The target is a BolA family protein from Hylemonella sp. The site is a helical stretch of its surface, together with the neighbouring loops and a strand, and the design facing it is a minibinder of 92 residues.

Target sequence: MTQDLSQLANRMAERLQDRLQPTQLEVIDESAAHAGHVGSNGTPYGTHFRVRIATPLFTDLTRVARHRLVYDALQDFIAQGVHAIAIETR

Starting binder sequence: GLSFKEEAQEIKKEIEKLAKKFKGSEKILELVKKALNAPANQREAVIEALLELLEQLYTAFYSKYKGPVDITIFGPDKNGGLQEYTFTIKKQ

Predicted complex (target, then binder):
């Protein structure tokens, strides 16, 4: 999988579609809001993301278990340099 | 849903599992243990702070970066305002 920082949100969304079959999904690159802050590499994209997600797979799962499913699905992106992922589950 | 105690204990359990992978996490564990005794008017803010801490621990755990990482969260102080908590950790 070729990493292109401007396209990471799309690739993360594709991974989440494949792994979690969401009924609602947004992956938002919030890196520009964090440019110049601790953890930022100075680029306007590719470092800080917000995930808003709903899936039938969350049925009967606690917030911790839902967070774990999302992080497990996205672990390769974090290994490639994503600094922060905030998760909102529905 | 879960009661505060049940949800906070579940988050604590996951934080403890991840924290064992890091040097410097002792203050994190102390804060989390104290958070379980939060007064009723702070409980939702405490849950949100614990989840934020968990998110940052997941990011640090899956990162290939091996150097020190600063974790910053905001949680309630004794007066109901926000207090910043900062920890420095490093993968073992």
């Amino acid at each position: 999988m070729t990493q292109d920082l401007s396209q990471l949100a799309n690739r993360m969304a594709e991974r989440l579609q494949d792994r979690l079959q969401p009924t609602q999904l947004e992956v938002i690159d919030e890196s520009a809001a964090h440019a110049g802050h601790v953890g930022s590499n100075g680029t306007p994209y590719g470092t800080h993301f917000r995930v808003r997600i709903a899936t039938p797979l969350f049925t009967d799962l606690t917030r911790v278990a839902r967070h774990r499913l999302v992080y497990d699905a996205l672990q390769d992106f974090i290994a490639q340099g994503v600094h922060a992922i905030a998760i909102e589950t529905r | 849903g879960l009661s505060f105690k049940e949800e906070a204990q579940e988050i604590k359990k996951e934080i403890e599992k991840l924290a064992k992978k890091f040097k410097g996490s002792e203050k994190i564990l102390e804060l989390v243990k104290k958070a379980l005794n939060a007064p009723a008017n702070q409980r939702e803010a405490v849950i949100e702070a614990l989840l934020e801490l968990l998110e940052q621990l997941y990011t640090a755990f899956y990162s290939k970066y091996k150097g020190p990482v600063d974790i910053t969260i905001f949680g309630p102080d004794k007066n109901g305002g926000l207090q910043e908590y900062t920890f420095t950790i490093k993968k073992q």

At one end of the site lie the target's Thr62, Arg63 and Val64. It continues past His67, Arg68, Tyr71 and Asp72 to Ile78 and the strand at Ala84 to Ala86. The binder meets it mainly with its first and third helices.

Nothing here has been tested in the laboratory: the structures and all effects on binding are a model's predictions. Each round makes substitutions in the binder and compares the result with the reference, the best design so far.

## Round 1: position 62

What happens when Tyr62, in the binder's third helix, changes to Asp?

Prediction: The variant is less likely to bind, by the model. The tyrosine lies against the target's Tyr71, Gln75 and Ile78 and hydrogen-bonds to Asp72, whereas the variant finds no reliable binding position. Aspartate probably suffers from offering little nonpolar surface and putting a negative charge near the target's Asp72.

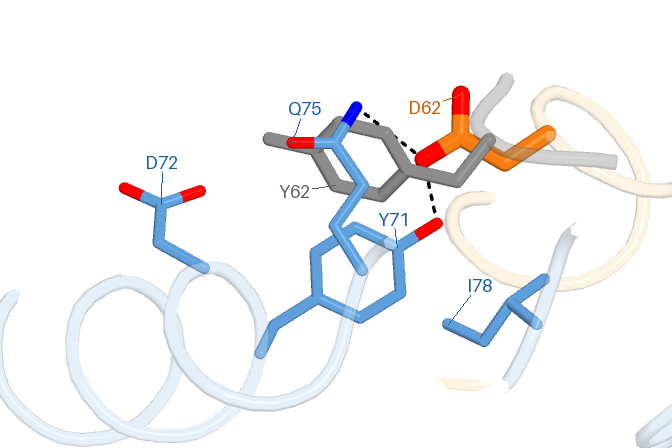
Tyr62 to Asp by the target's Tyr71, Asp72, Gln75 and Ile78, with the old side chain gray, the new one orange and target residues blue. Here and below, any dashes link polar atoms that lie close in one sampled model; the text follows the consensus of the predictions, so the two can differ.

## Round 2: position 62

What about Tyr62 to Val?

Prediction: The model finds binding about as likely as before. Valine keeps only the contact with the target's Ile78, which the binder's Tyr58 now also reaches, while some packing on the target's Val64 and His67 goes. A small nonpolar group seems adequate in this setting, but the reference stays.

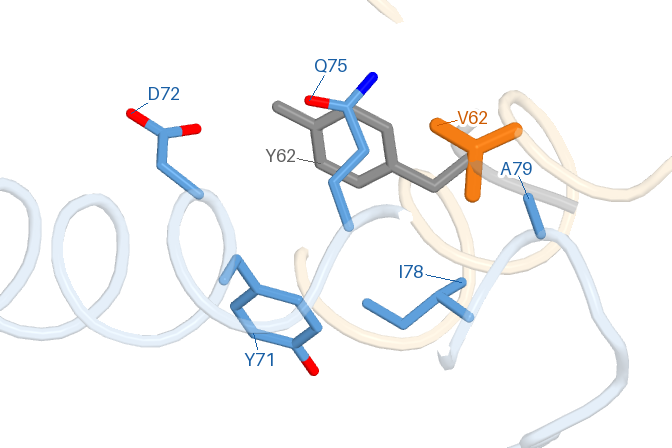
Tyr62 to Val, with the target's Tyr71, Asp72, Gln75, Ile78 and Ala79.

## Round 3: positions 2, 10, 44 and 55

How does the binder fare with Leu2 to Arg, Glu10 to Lys, Glu44 to Asn and Glu55 to Leu?

Prediction: It is far less likely to bind, and the model cannot place it with confidence. In the reference, Leu2 and Glu10 touch the target's Thr62, and Glu44 grazes Arg63. Glu55 hydrogen-bonds to the target's His67 and the backbone of Ile87, which leucine's side chain cannot do. The shift toward positive charge may also clash with an arginine-bearing site, though no single substitution can be blamed.

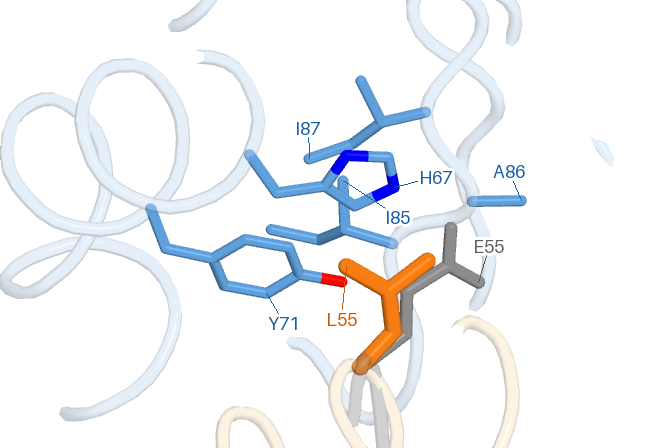
Glu55 to Leu, overlaid on the reference pose, with the target's His67, Tyr71 and Ile85 to Ile87.

## Round 4: positions 2, 11, 55 and 64

What follows from Leu2 to Val, Ile11 to Pro, Glu55 to Trp and Lys64 to Tyr?

Prediction: Binding becomes much less likely, with no dependable modelled complex. All four original residues touch the target, including Ile11 at its Val64 and Lys64 at its Ala79. Proline could disrupt the first helix, and tryptophan could crowd the space by the target's His67 and Tyr71, but their effects cannot be separated.

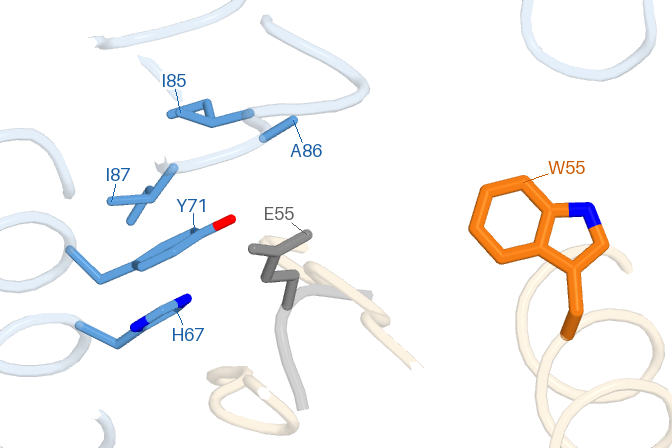
Glu55 to Trp, superimposed on the reference pose, by the target's His67, Tyr71 and Ile85 to Ile87.

## Round 5: position 59

What does Thr59 to Ile do in the third helix?

Prediction: By the model, this design is more likely to bind. Threonine touches only the target's His83, while isoleucine also reaches Tyr71, Ile78, Ala84 and Ile85. Replacing a hydroxyl with a longer hydrocarbon branch appears to fill a largely nonpolar patch between the target's helical surface and its strand. This becomes the reference.

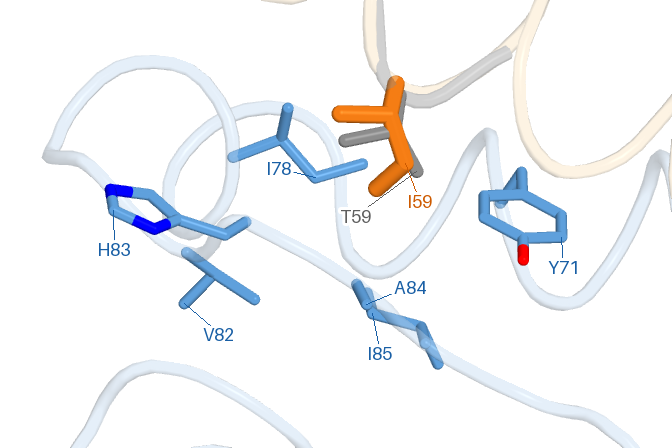
Thr59 to Ile among the target's Tyr71, Ile78 and Val82 to Ile85.

## Round 6: position 73

Does Ile73 to Val, in the binder's first strand, make a difference?

Prediction: The modelled likelihood of binding hardly moves. Neither residue makes lasting contact with the target, and both suit a strand. The reference is unchanged.

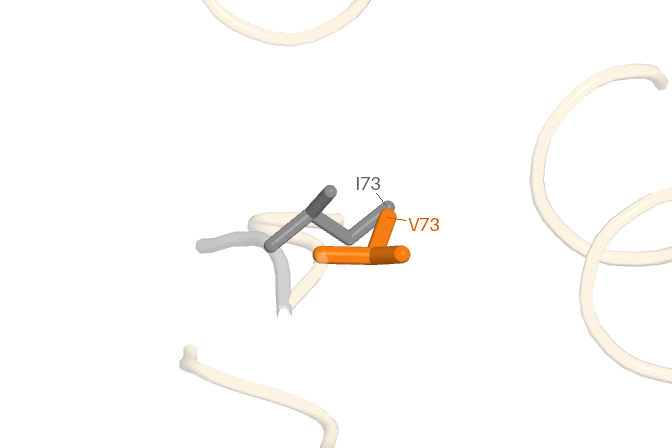
Ile73 to Val, with no target residue near enough to draw.

## Round 7: position 55

What is the effect of Glu55 to Tyr?

Prediction: The model rates the variant far less likely to bind. Glutamate fits against the target's His67 and Tyr71 and makes hydrogen bonds there, but with tyrosine no convincing pose emerges. A bulky, uncharged ring seems poorly suited to this space, and here one substitution is enough to do the damage.

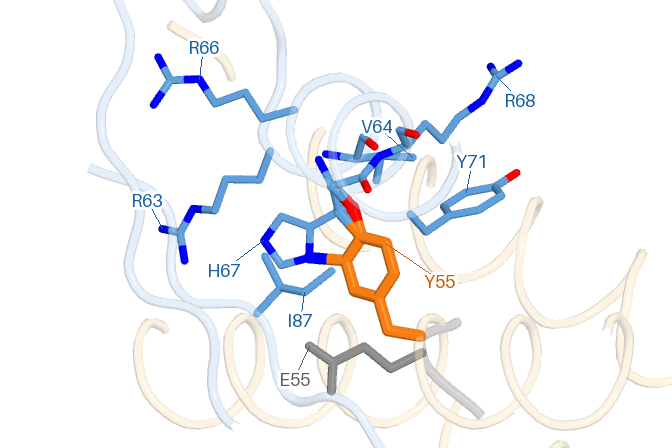
Glu55 to Tyr, with target residues including His67, Tyr71 and Ile87.

## Round 8: position 62

How does Tyr62 to Val fare with Ile59 in place?

Prediction: This time the binder is less likely to bind, by the model. Valine again holds only the target's Ile78, giving up Tyr71, Gln75 and the hydrogen bond to Asp72. Packing on the target's Val64 and His67 also goes. These losses resemble those of round 2, so the contacts do not fully explain the difference. The cost evidently depends on the surrounding design, and Tyr62 stays.

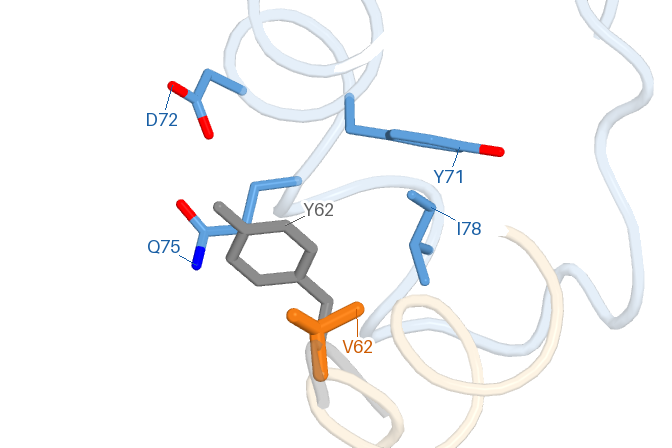
Tyr62 to Val beside the target's Tyr71, Asp72, Gln75 and Ile78.

## Round 9: positions 17, 25, 73 and 81

What comes of Lys17 to Arg, Ser25 to Gly, Ile73 to Val and Gly81 to Val?

Prediction: The combination is more likely to bind, according to the model. Lys17 in the first helix sits near the like charge of the target's Arg68, and arginine only brushes that residue. The other three positions have no stable target contact before or after. Elsewhere, the binder's Tyr62 gains packing on the target's Asp72, and Ile59 loses it on Tyr71.

These small shifts give no clear explanation. Ile73 to Val was neutral alone, and the others are not tested separately. All four enter the reference.

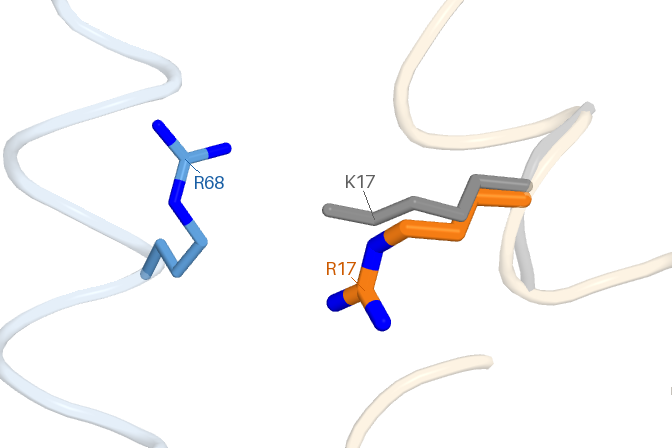
Lys17 to Arg near the target's Arg68.

## Round 10: positions 10, 44, 55 and 59

What if Glu10 to Val, Glu44 to Asp, Glu55 to Leu and Ile59 to Met come together?

Prediction: The model makes binding far less likely and settles on no trustworthy arrangement. In the reference, Glu10 hydrogen-bonds to the target's Thr62, Glu44 forms a salt bridge with Arg63, Glu55 bonds to His67, and Ile59 covers the patch by Ile85. The variant removes two polar groups, shortens an acid and trades a branched side chain for a flexible one. Glu55 to Leu recurs from round 3, which makes it a suspect without proving it responsible.

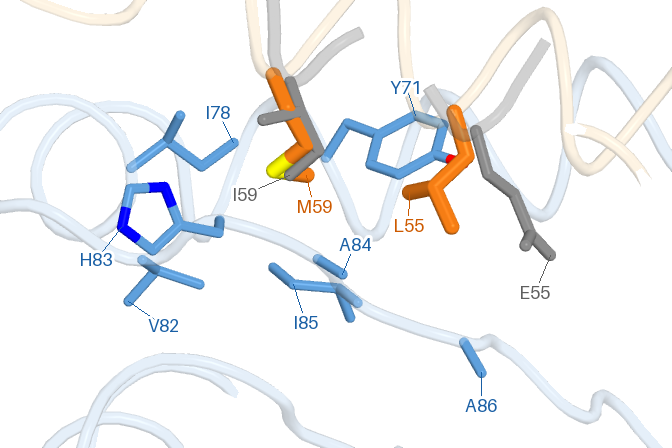
Ile59 to Met and Glu55 to Leu, with the target's Tyr71, Ile78 and Val82 to Ala86.

## Round 11: position 55

How does the model judge Glu55 to His?

Prediction: It considers the variant less likely to bind. Histidine keeps the contact with the target's Tyr71, packs against Ala84 and Ile85, and hydrogen-bonds to the Ile85 backbone. However, it gives up glutamate's links to His67 and Ile87, and the binder's Glu44 and Glu48 lose their salt bridges to the target's Arg63. A smaller polar ring seems easier to accommodate than tyrosine, yet glutamate remains preferred.

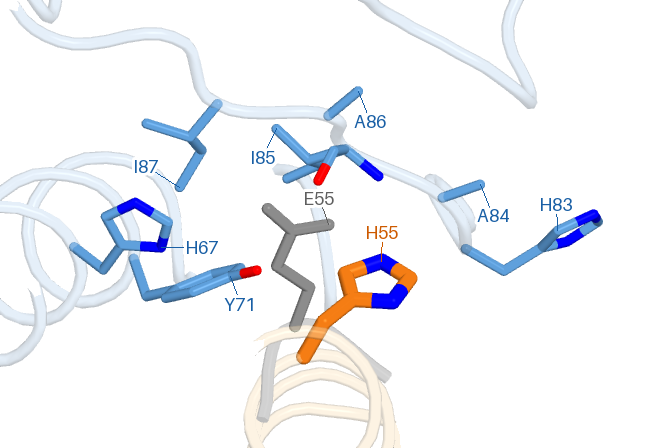
Glu55 to His by the target's His67, Tyr71 and His83 to Ile87.

## Round 12: positions 47, 54, 58 and 64

What happens with Ile47 to Leu, Leu54 to Pro, Tyr58 to Lys and Lys64 to Ala?

Prediction: This design is much less likely to bind, and its modelled placement is unreliable. Originally, Ile47 skims the target's Arg63, Leu54 rests on Val64, Tyr58 lies against Arg68 and Tyr71, and Lys64 touches Ala79. Proline may distort the third helix, and lysine brings a positive charge toward the target's Arg68. Both are plausible causes, but neither is isolated.

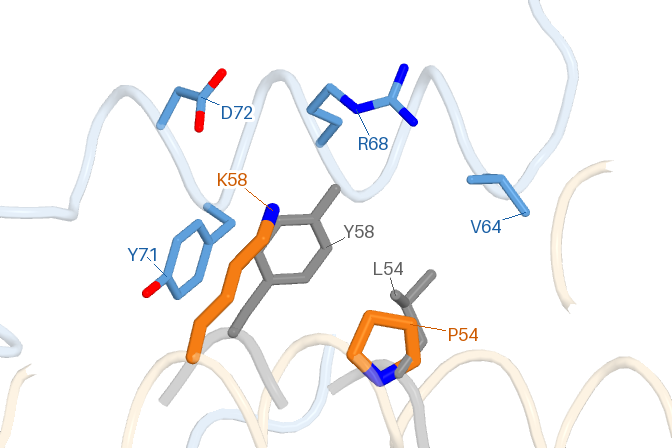
Tyr58 to Lys and Leu54 to Pro, with the target's Val64, Arg68, Tyr71 and Asp72.

## Round 13: position 7

What does Glu7 to Lys do in the first helix?

Prediction: By the model, binding is far less likely. Glutamate forms a salt bridge with the target's Arg63, whereas lysine makes no persistent target contact. The binder's Glu44 loses its bridge to that arginine too. Reversing the charge probably turns attraction into repulsion at this end of the site.

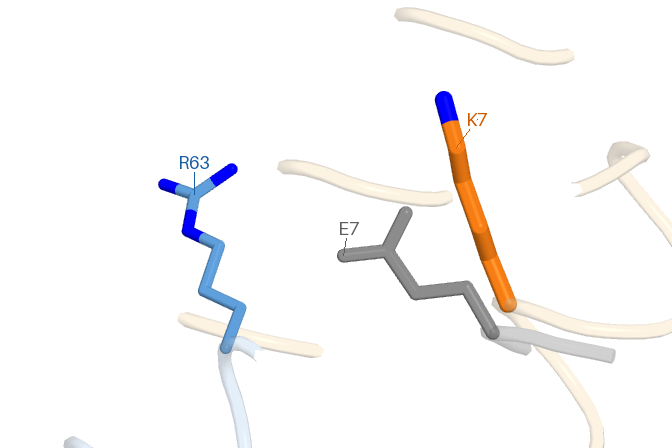
Glu7 to Lys and the target's Arg63.

## Round 14: position 11

What is the result of Ile11 to Ala, one helical turn along?

Prediction: The variant is more likely to bind, by the model. Isoleucine presses on the target's Val64, which alanine scarcely reaches. The binder's Glu7 now packs against the target's Thr62 and Arg63 and hydrogen-bonds to the Arg63 backbone, suggesting that the smaller residue lets the helix settle differently.

The gain comes although Glu7 and Glu48 lose their salt bridges to the target's Arg63 and Glu55 loses its hydrogen bond to His67. Those particular bonds therefore appear dispensable. Ala11 joins the reference.

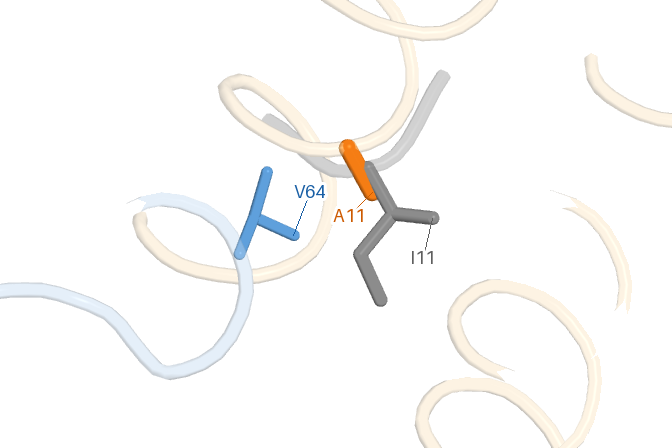
Ile11 to Ala beside the target's Val64.

## Round 15: position 41

Does Asn41 to Glu, in a binder loop, change anything?

Prediction: The design is about as likely to bind as the reference. Neither side chain holds a target contact, so the added acid has no evident partner. The binder's Arg17 is no longer close to the target's Arg68, without any clear benefit. Asn41 stays.

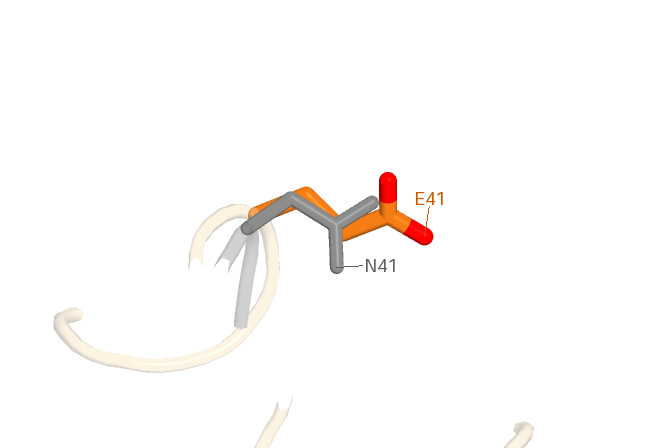
Asn41 to Glu, with no target residue within drawing range.

## Round 16: position 36

What about Leu36 to Met in the second helix?

Prediction: The model sees essentially no change in the chance of binding. Both residues are nonpolar, suit a helix and make no regular contact with the target. Leu36 is retained.

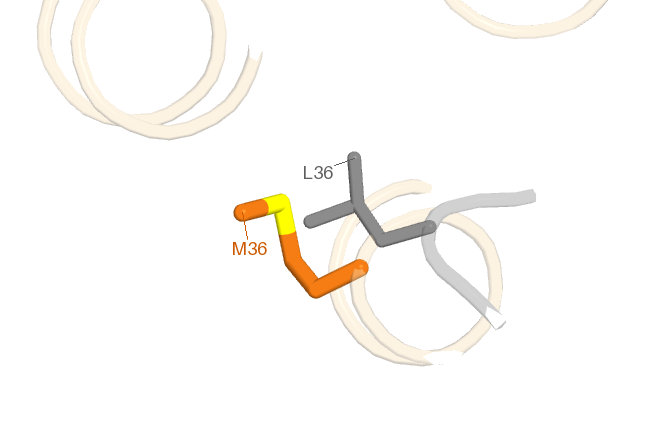
Leu36 to Met, with no target residue close enough to show.

## Round 17: position 10

How does Glu10 to Thr fare in the first helix?

Prediction: Binding is about equally likely, by the model. In this reference, glutamate simply packs against the target's Thr62 and Val64, and threonine does the same. The negative charge seems unnecessary here, and the reference stays.

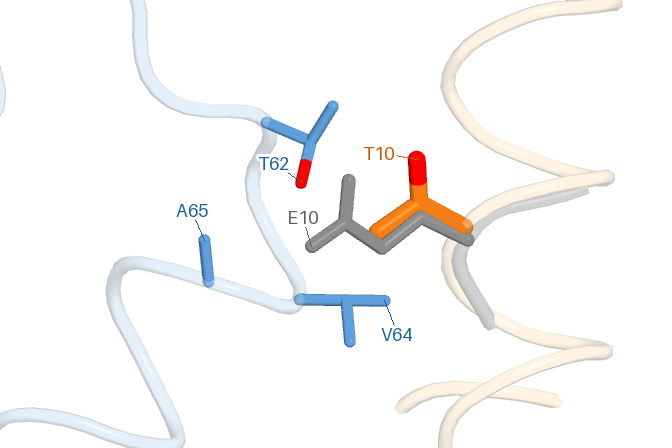
Glu10 to Thr by the target's Thr62, Val64 and Ala65.

## The resulting design

The best design overall comes from round 14. It carries Ile11 to Ala, Lys17 to Arg, Ser25 to Gly, Thr59 to Ile, Ile73 to Val and Gly81 to Val. The model finds it far more likely to bind than the starting design and is confident in its interface.

Final binder sequence: GLSFKEEAQEAKKEIERLAKKFKGGEKILELVKKALNAPANQREAVIEALLELLEQLYIAFYSKYKGPVDITVFGPDKNGVLQEYTFTIKKQ

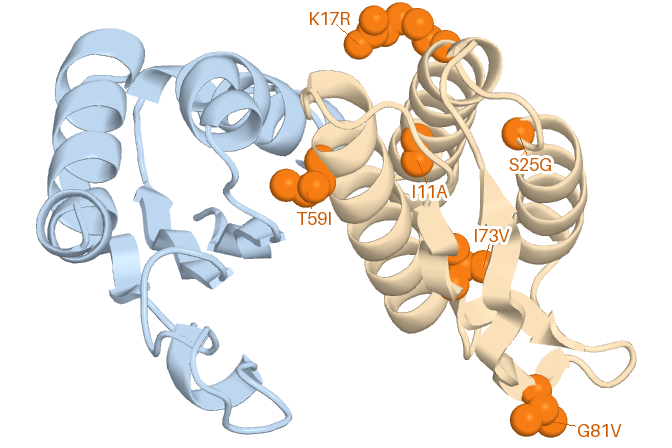
The final complex, with the target pale blue, the binder pale orange and side chains that differ from the start as orange spheres.

## What this target wants

The predictions favor a binder whose third helix covers the site with nonpolar and aromatic side chains. Leu51 and Leu54 lie over the target's Val64, Tyr58 meets Arg68 and Tyr71, and Ile59 fills the patch around Ile78 and Ile85. Of these, only Ile59 is tested alone. At binder position 62, tyrosine is the safest choice, reaching the target's Asp72, Gln75 and Ile78. At position 55, glutamate beats every replacement tried, even though in the final model it only packs against the target's Tyr71 and Ile85.

Near the target's arginines, the modelled interface uses acids: Glu7 and Glu44 by Arg63, and Glu14 by Arg68. Binder position 11 does better with small alanine than with isoleucine, while position 10 accepts threonine as readily as glutamate.

The predictions argue against a positive charge at binder position 7, an aspartate at 62 and rings at 55. Proline in either contacting helix is also best avoided, although it appears here only alongside other substitutions.